The starting design is a 67-residue helical minibinder set against a YtzH-like protein from an unclassified Bacillus.

Target: MNKHKKESTTYWWIPFCFKIRDSWKGCMKMPLNQQNQMNLLKDILNNHQTDCCGSVSECEQLERLVKSLMINSEVDHNVKNLLQEIYDYSQTGAQTGNLDDHIMSNQQKLSEWVSDIDQYS

Starting binder: SEDDEEREQRRLYLMQIRIQVKKFIRELKKFIKKAKDEGDDDAVELAEAMLEQLEALAEFLEKLINQ

A model of the two together, with the target as the first chain:
Amino acid sequence: MNKHKKESTTYWWIPFCFKIRDSWKGCMKMPLNQQNQMNLLKDILNNHQTDCCGSVSECEQLERLVKSLMINSEVDHNVKNLLQEIYDYSQTGAQTGNLDDHIMSNQQKLSEWVSDIDQYS
Amino acid sequence: SEDDEEREQRRLYLMQIRIQVKKFIRELKKFIKKAKDEGDDDAVELAEAMLEQLEALAEFLEKLINQ
Repeated sequence: MNKHKKESTTYWWIPFCFKIRDSWKGCMKMPLNQQNQMNLLKDILNNHQTDCCGSVSECEQLERLVKSLMINSEVDHNVKNLLQEIYDYSQTGAQTGNLDDHIMSNQQKLSEWVSDIDQYS
Repeated sequence: SEDDEEREQRRLYLMQIRIQVKKFIRELKKFIKKAKDEGDDDAVELAEAMLEQLEALAEFLEKLINQ
């Protein structure tokens, strides 16, 4: 008998998520380094490209990552040129009424941005 | 300001986790497709239960990010 009651399902990960949220201020006061910020940026772009969907919060995170990386003197100037294009993409994505169409229409650029960032690293 | 920086770091940290969860969900969906094609019903049942939990986790993380 394959009957299962979803309303009695306990999500084992919920206490873990609250612990992360509550402990975060003590453990994460140091800013992430440039490499970790760039890796998150690439991961978001790769997920948009692969999944053909995303969220407004992801676009807002991309905007913040670009702003942070643009003022970092260690970031290669060729990468900063790409970051300007990614900023425009993310700003439009955060404001559009149809994010999925925006992501779909930028599939080629998403792939090229990640590939080009890797070449300049 | 320090409060703004702390909020940005919190969102950044939670987004890193959420993005990794989304990657795992994608790989799990590929596994489920292969398990269905092979007729491995026990593997499908286990993997679909895990997928439900991970999708709920990703949604919960999105809510935390937006707090």

All structures and binding effects here are predicted, not measured. The binder's first helix runs from the target's W24 and L32, across L40 and I44, to its acidic D43, D51 and E58. The second helix lies against the target's Y11, W13 and C17. Each mutant changes the binder and is compared with the reference, the best design so far.

E52->L + L64->Y ranks worse than the starting design. These second-helix positions only graze the target's Y11 and R21, and neither replacement finds a lasting partner. Such faint contacts do not explain the decline.

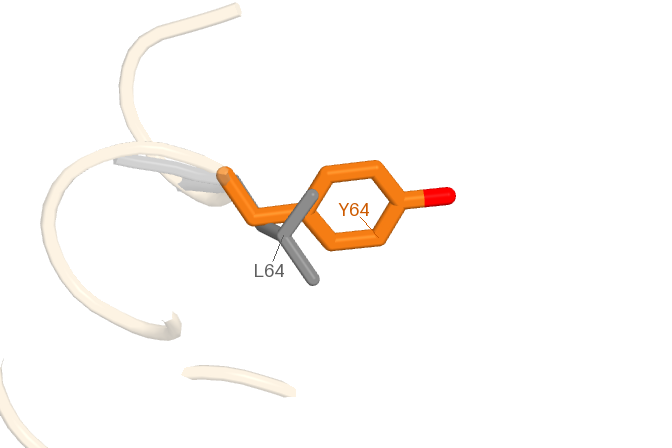
L64->Y, with the old binder overlaid on the new pose and no target residue near enough to draw; close-ups show old side chains gray, new ones orange and target residues blue. Only one of the repeated predictions is pictured each time, with dashes for its possible hydrogen bonds; the text counts only contacts that most of the models share.

Q9->A + L57->V leaves predicted affinity about the same. The small alanine gives up glutamine's packing on the target's W24 and P31, while valine keeps the target's W13 and adds C17. Losses and gains may offset each other.

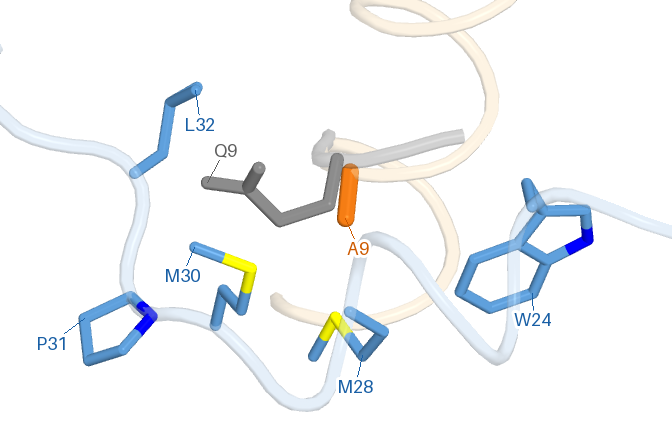
Q9->A near the target's W24, M28 and P31.

Q9->V + Y13->F is computed to be favorable. Valine packs on the target's W24 and L32, where glutamine met W24 and P31. Phenylalanine keeps the target's I20 but lets go of W24 and M28. Both mutations remove polar groups from a greasy patch, a plausible benefit, though neither can be credited alone. This mutant becomes the reference.

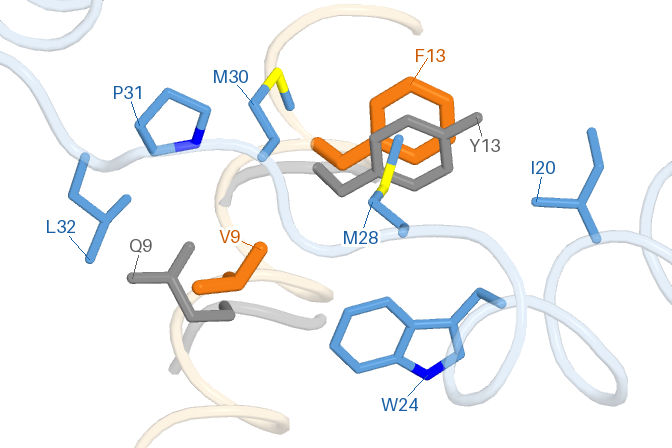
Q9->V + Y13->F among the target's I20, W24, M28, P31 and L32.

R10->W + L57->F ranks about level with the reference. Tryptophan keeps the target's W24 and adds R21, and phenylalanine adds the target's C17 to W13. The extra packing brings no evident reward.

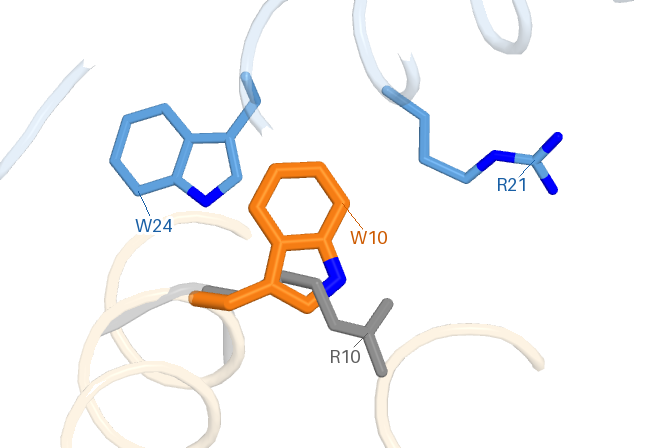
R10->W beside the target's R21 and W24.

E6->W + R11->D is disfavored by the calculation. Tryptophan settles on the target's K25, but the short aspartate loses arginine's packing on the target's R64. Removing a clash of like charges might seem helpful, yet the long side chain's packing may count for more.

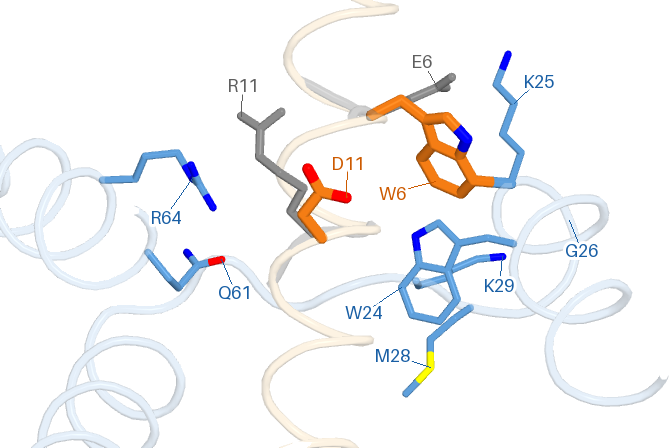
E6->W + R11->D near the target's K25, Q61 and R64.

E45->Q + E52->D is computed to be roughly neutral. Position 45 has no stable partner before or after, and aspartate brushes the target's Y11 as glutamate did. These are conservative changes at the margin of the interface.

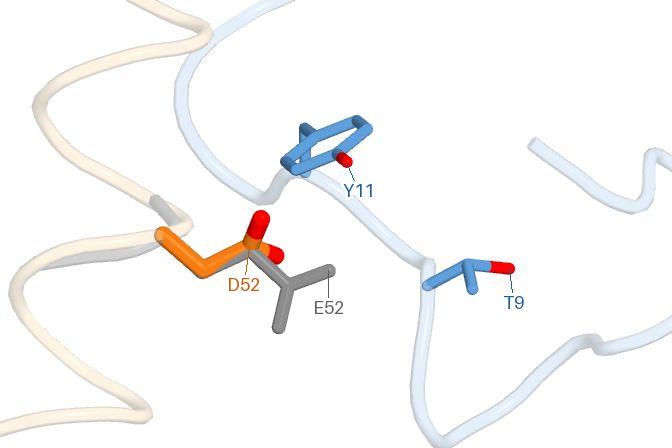
E52->D near the target's T9 and Y11.

With I19->S + R26->T, predicted affinity is much lower. Isoleucine packed against the target's D43, I44 and E58, whereas serine reaches only D43, albeit with a hydrogen bond. Threonine is too short and uncharged to replace arginine's hydrogen bond to the target's N47 and salt bridge to D51. Either loss could be costly.

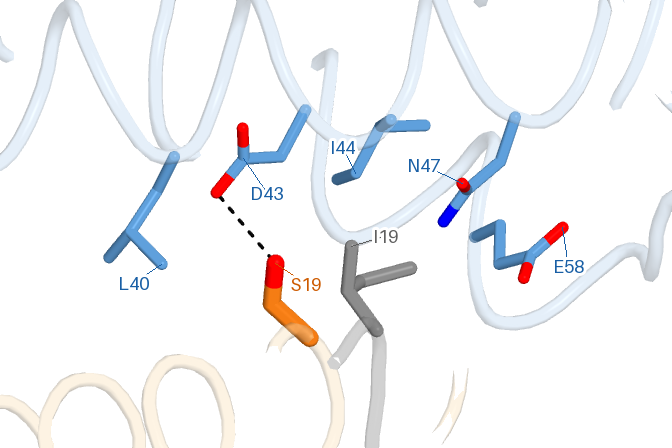
I19->S among the target's L40, D43, I44, N47 and E58.

E6->F + Q53->F makes little difference to the ranking. Neither ring finds a steady partner, glutamine's hydrogen bonds to the target's T10 and W13 vanish, and the pose shifts. Those bonds appear dispensable, although new first-helix packing on the target's C27, P31 and L32 may compensate.

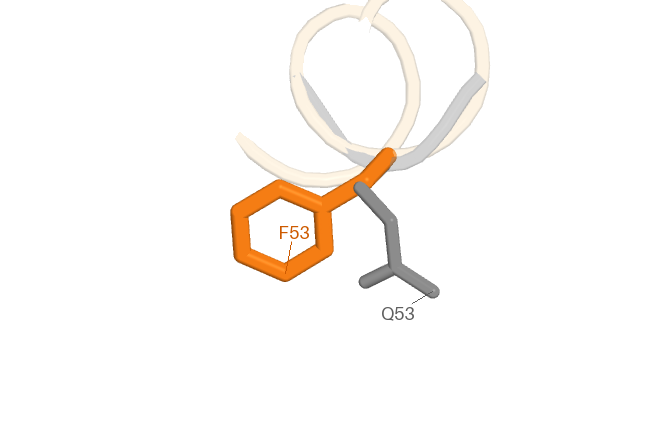
Q53->F, with the old binder overlaid on the new pose and no target residue close enough to show.

E2->W + F13->W is expected neither to help nor to hurt. Position 2 stays out of contact. The larger ring at 13 trades the target's I20 for W24, M28 and P31, suggesting that this patch accepts more than one aromatic shape.

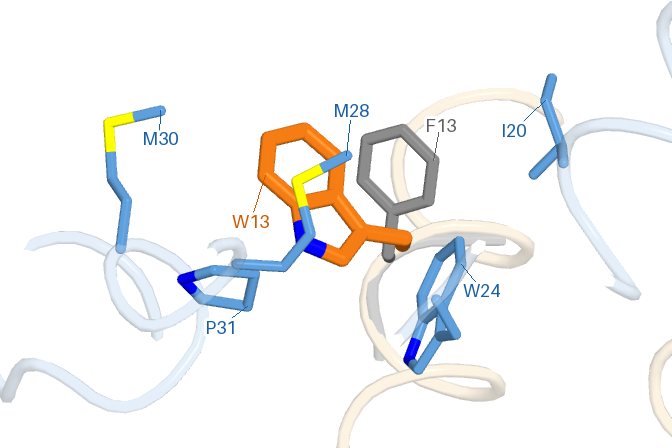
F13->W near the target's I20, W24, M28 and P31.

The calculation favors L12->I + L14->F. Isoleucine keeps the target's L40 while releasing L32. Leucine 14 had no steady contact, but phenylalanine reaches the target's I20 and R21, and the binder's E8 gains a hydrogen bond to the target's Q61. The ring's new packing is a plausible cause, though it is not tested alone. Both mutations are carried into the new reference.

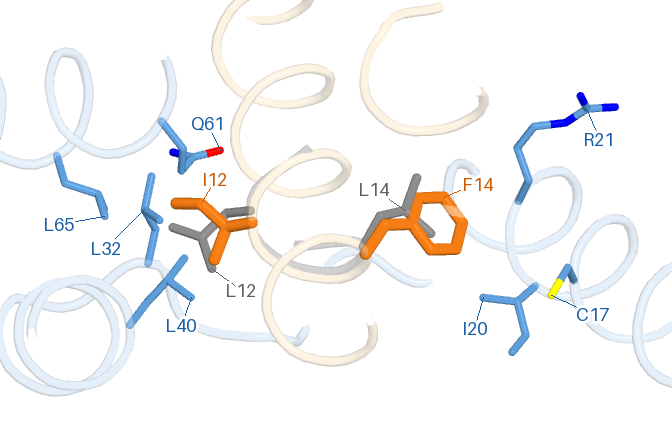
L12->I + L14->F with the target's I20, R21, L32 and L40.

R18->E + R26->M ranks far worse. Both arginines formed salt bridges, to the target's E58 and D51 respectively. Glutamate brings a negative charge to an acidic surface and finds no partner, while methionine has length but no charge and loses the bond to the target's N47 too. This stretch of target seems to call for positive side chains.

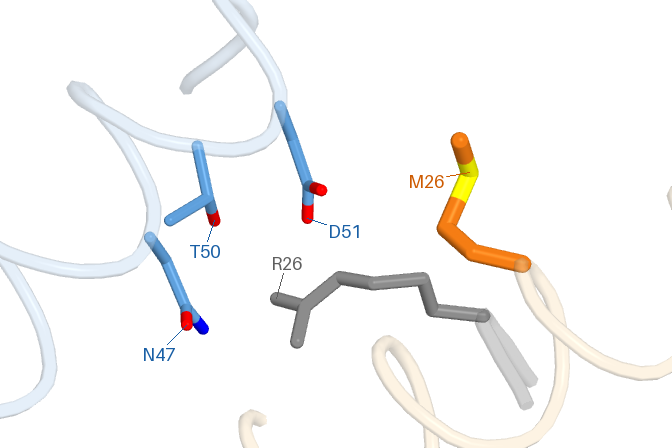
R26->M near the target's N47, T50 and D51.

F14->W + I19->N is computed to be strongly unfavorable. Tryptophan retains the target's I20 and R21, but asparagine holds only the target's D43, losing I44 and E58. The binder's E8 also parts from the target's Q61 and R64. The echo of I19->S suggests that position 19 needs hydrophobic bulk, though both mutations came with a companion.

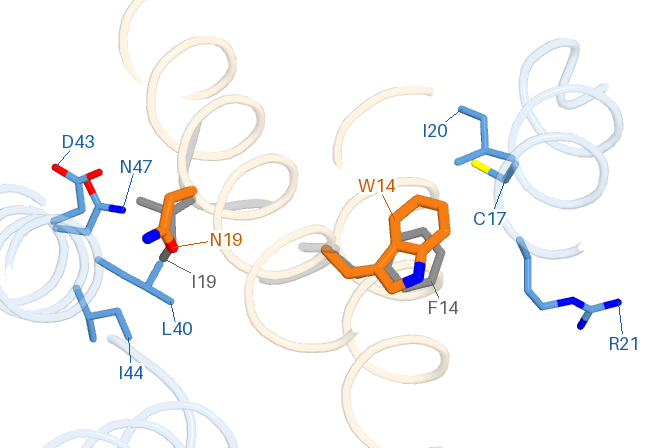
F14->W + I19->N near the target's I20, R21, D43 and I44.

Q53->G + F60->Y is expected to help. Glycine gives up glutamine's hydrogen bonds to the target's T10 and W13, and tyrosine keeps only C17 of the target's W13, C17 and F18. These local losses do not explain a gain. The binder may seat differently, since its E5 now forms a salt bridge with the target's K29 and its E6 packs on W24. This mutant takes over as the reference.

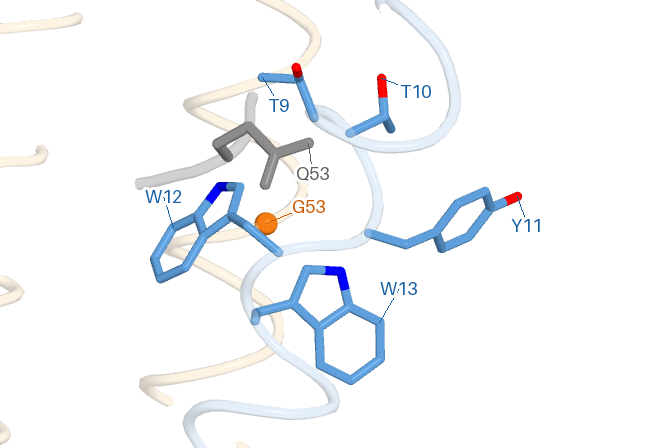
Q53->G beside the target's T10, Y11, W12 and W13.

For R11->Q + Y60->K, predicted affinity is lower. Glutamine replaces packing on the target's R64 with a hydrogen bond, and lysine loses the ring's contact with the target's C17. The binder's E8 also loses its bond to the target's Q61. Lost packing at either mutated position could be responsible.

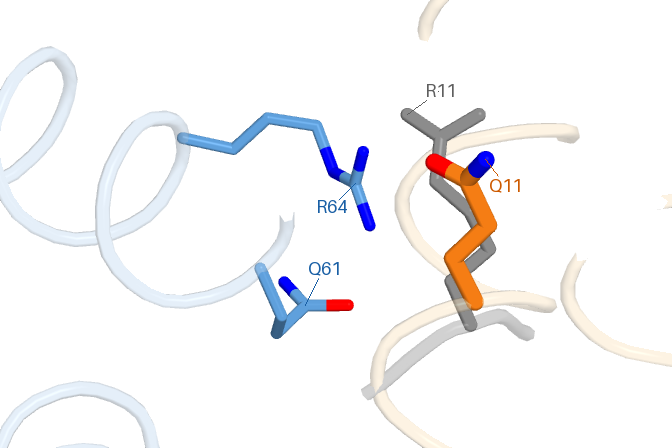
R11->Q near the target's Q61 and R64.

A49->E + A56->K ranks much the same as the reference. Glutamate reaches the target's T9 and hydrogen-bonds to T10, where alanine had no partner, and lysine keeps alanine's contact with the target's W13. Polar bonds at this edge may barely repay the cost of shedding water.

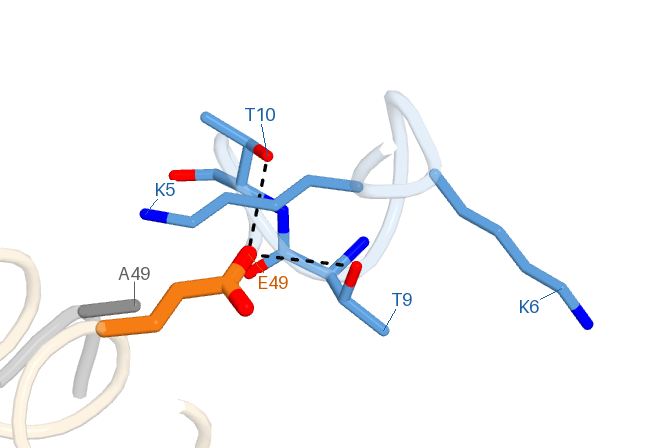
A49->E near the target's K6, T9 and T10.

I12->N + E45->L is expected to hurt a great deal. Isoleucine packed on the target's P31 and L40. Asparagine hydrogen-bonds to the target's Q61 but puts a polar amide against L32 and L40, probably a poor match. Leucine 45 touches the target's K5 but forfeits the salt bridge that glutamate had by now formed with K6, so the cost may be shared.

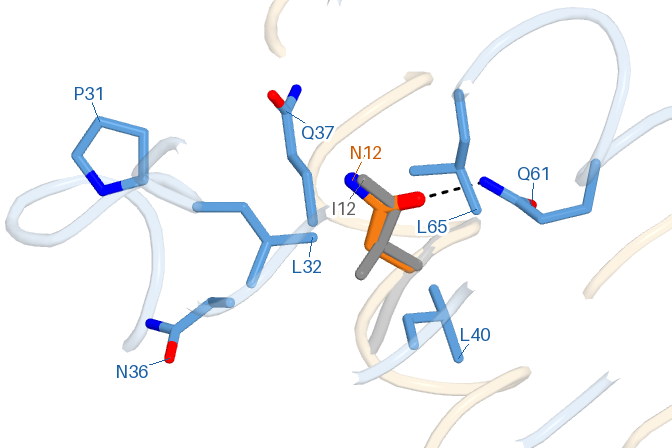
I12->N among the target's P31, L32, L40 and Q61.

The best design overall carries Q9->V + L12->I + Y13->F + L14->F + Q53->G + F60->Y. It ranks far better than the start, and its interface is predicted with confidence.

Final binder: SEDDEEREVRRIFFMQIRIQVKKFIRELKKFIKKAKDEGDDDAVELAEAMLEGLEALAEYLEKLINQ

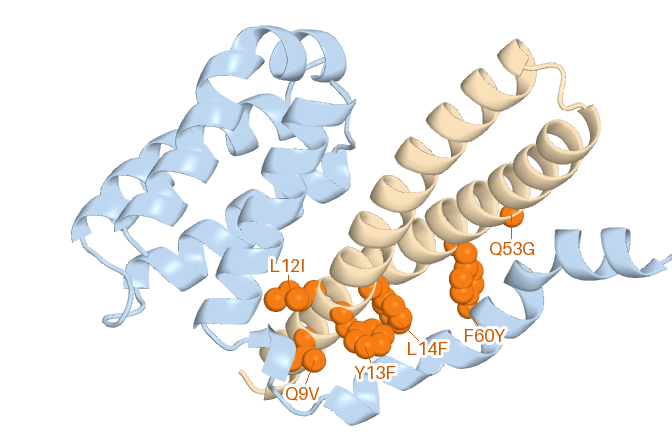
The final complex, with the target pale blue, the binder pale orange and side chains that differ from the start as orange spheres.

Because mutations came in pairs, what this target wants is inferred from patterns. The predictions favor a first helix with two kinds of chemistry. One part is hydrophobic: branched side chains at binder positions 9 and 12 against the target's P31, L32 and L40, aromatic rings at 13 and 14 around the target's W24, and isoleucine at 19 against the target's I44. The other is positive, with the binder's R18 and R26 pairing with the target's E58 and D51, supported by the untested K22 and K23. Arginine at 11 also seems worth keeping despite the like charge nearby.

On the second helix, the predictions favor a ring at 60 against the target's C17, accept glycine at 53, and show little preference among the hydrophobic side chains tried at 57. They argue against small polar residues at 12 or 19, against removing the arginines that face the acidic patch, and against counting on a new hydrogen bond to make up for lost packing.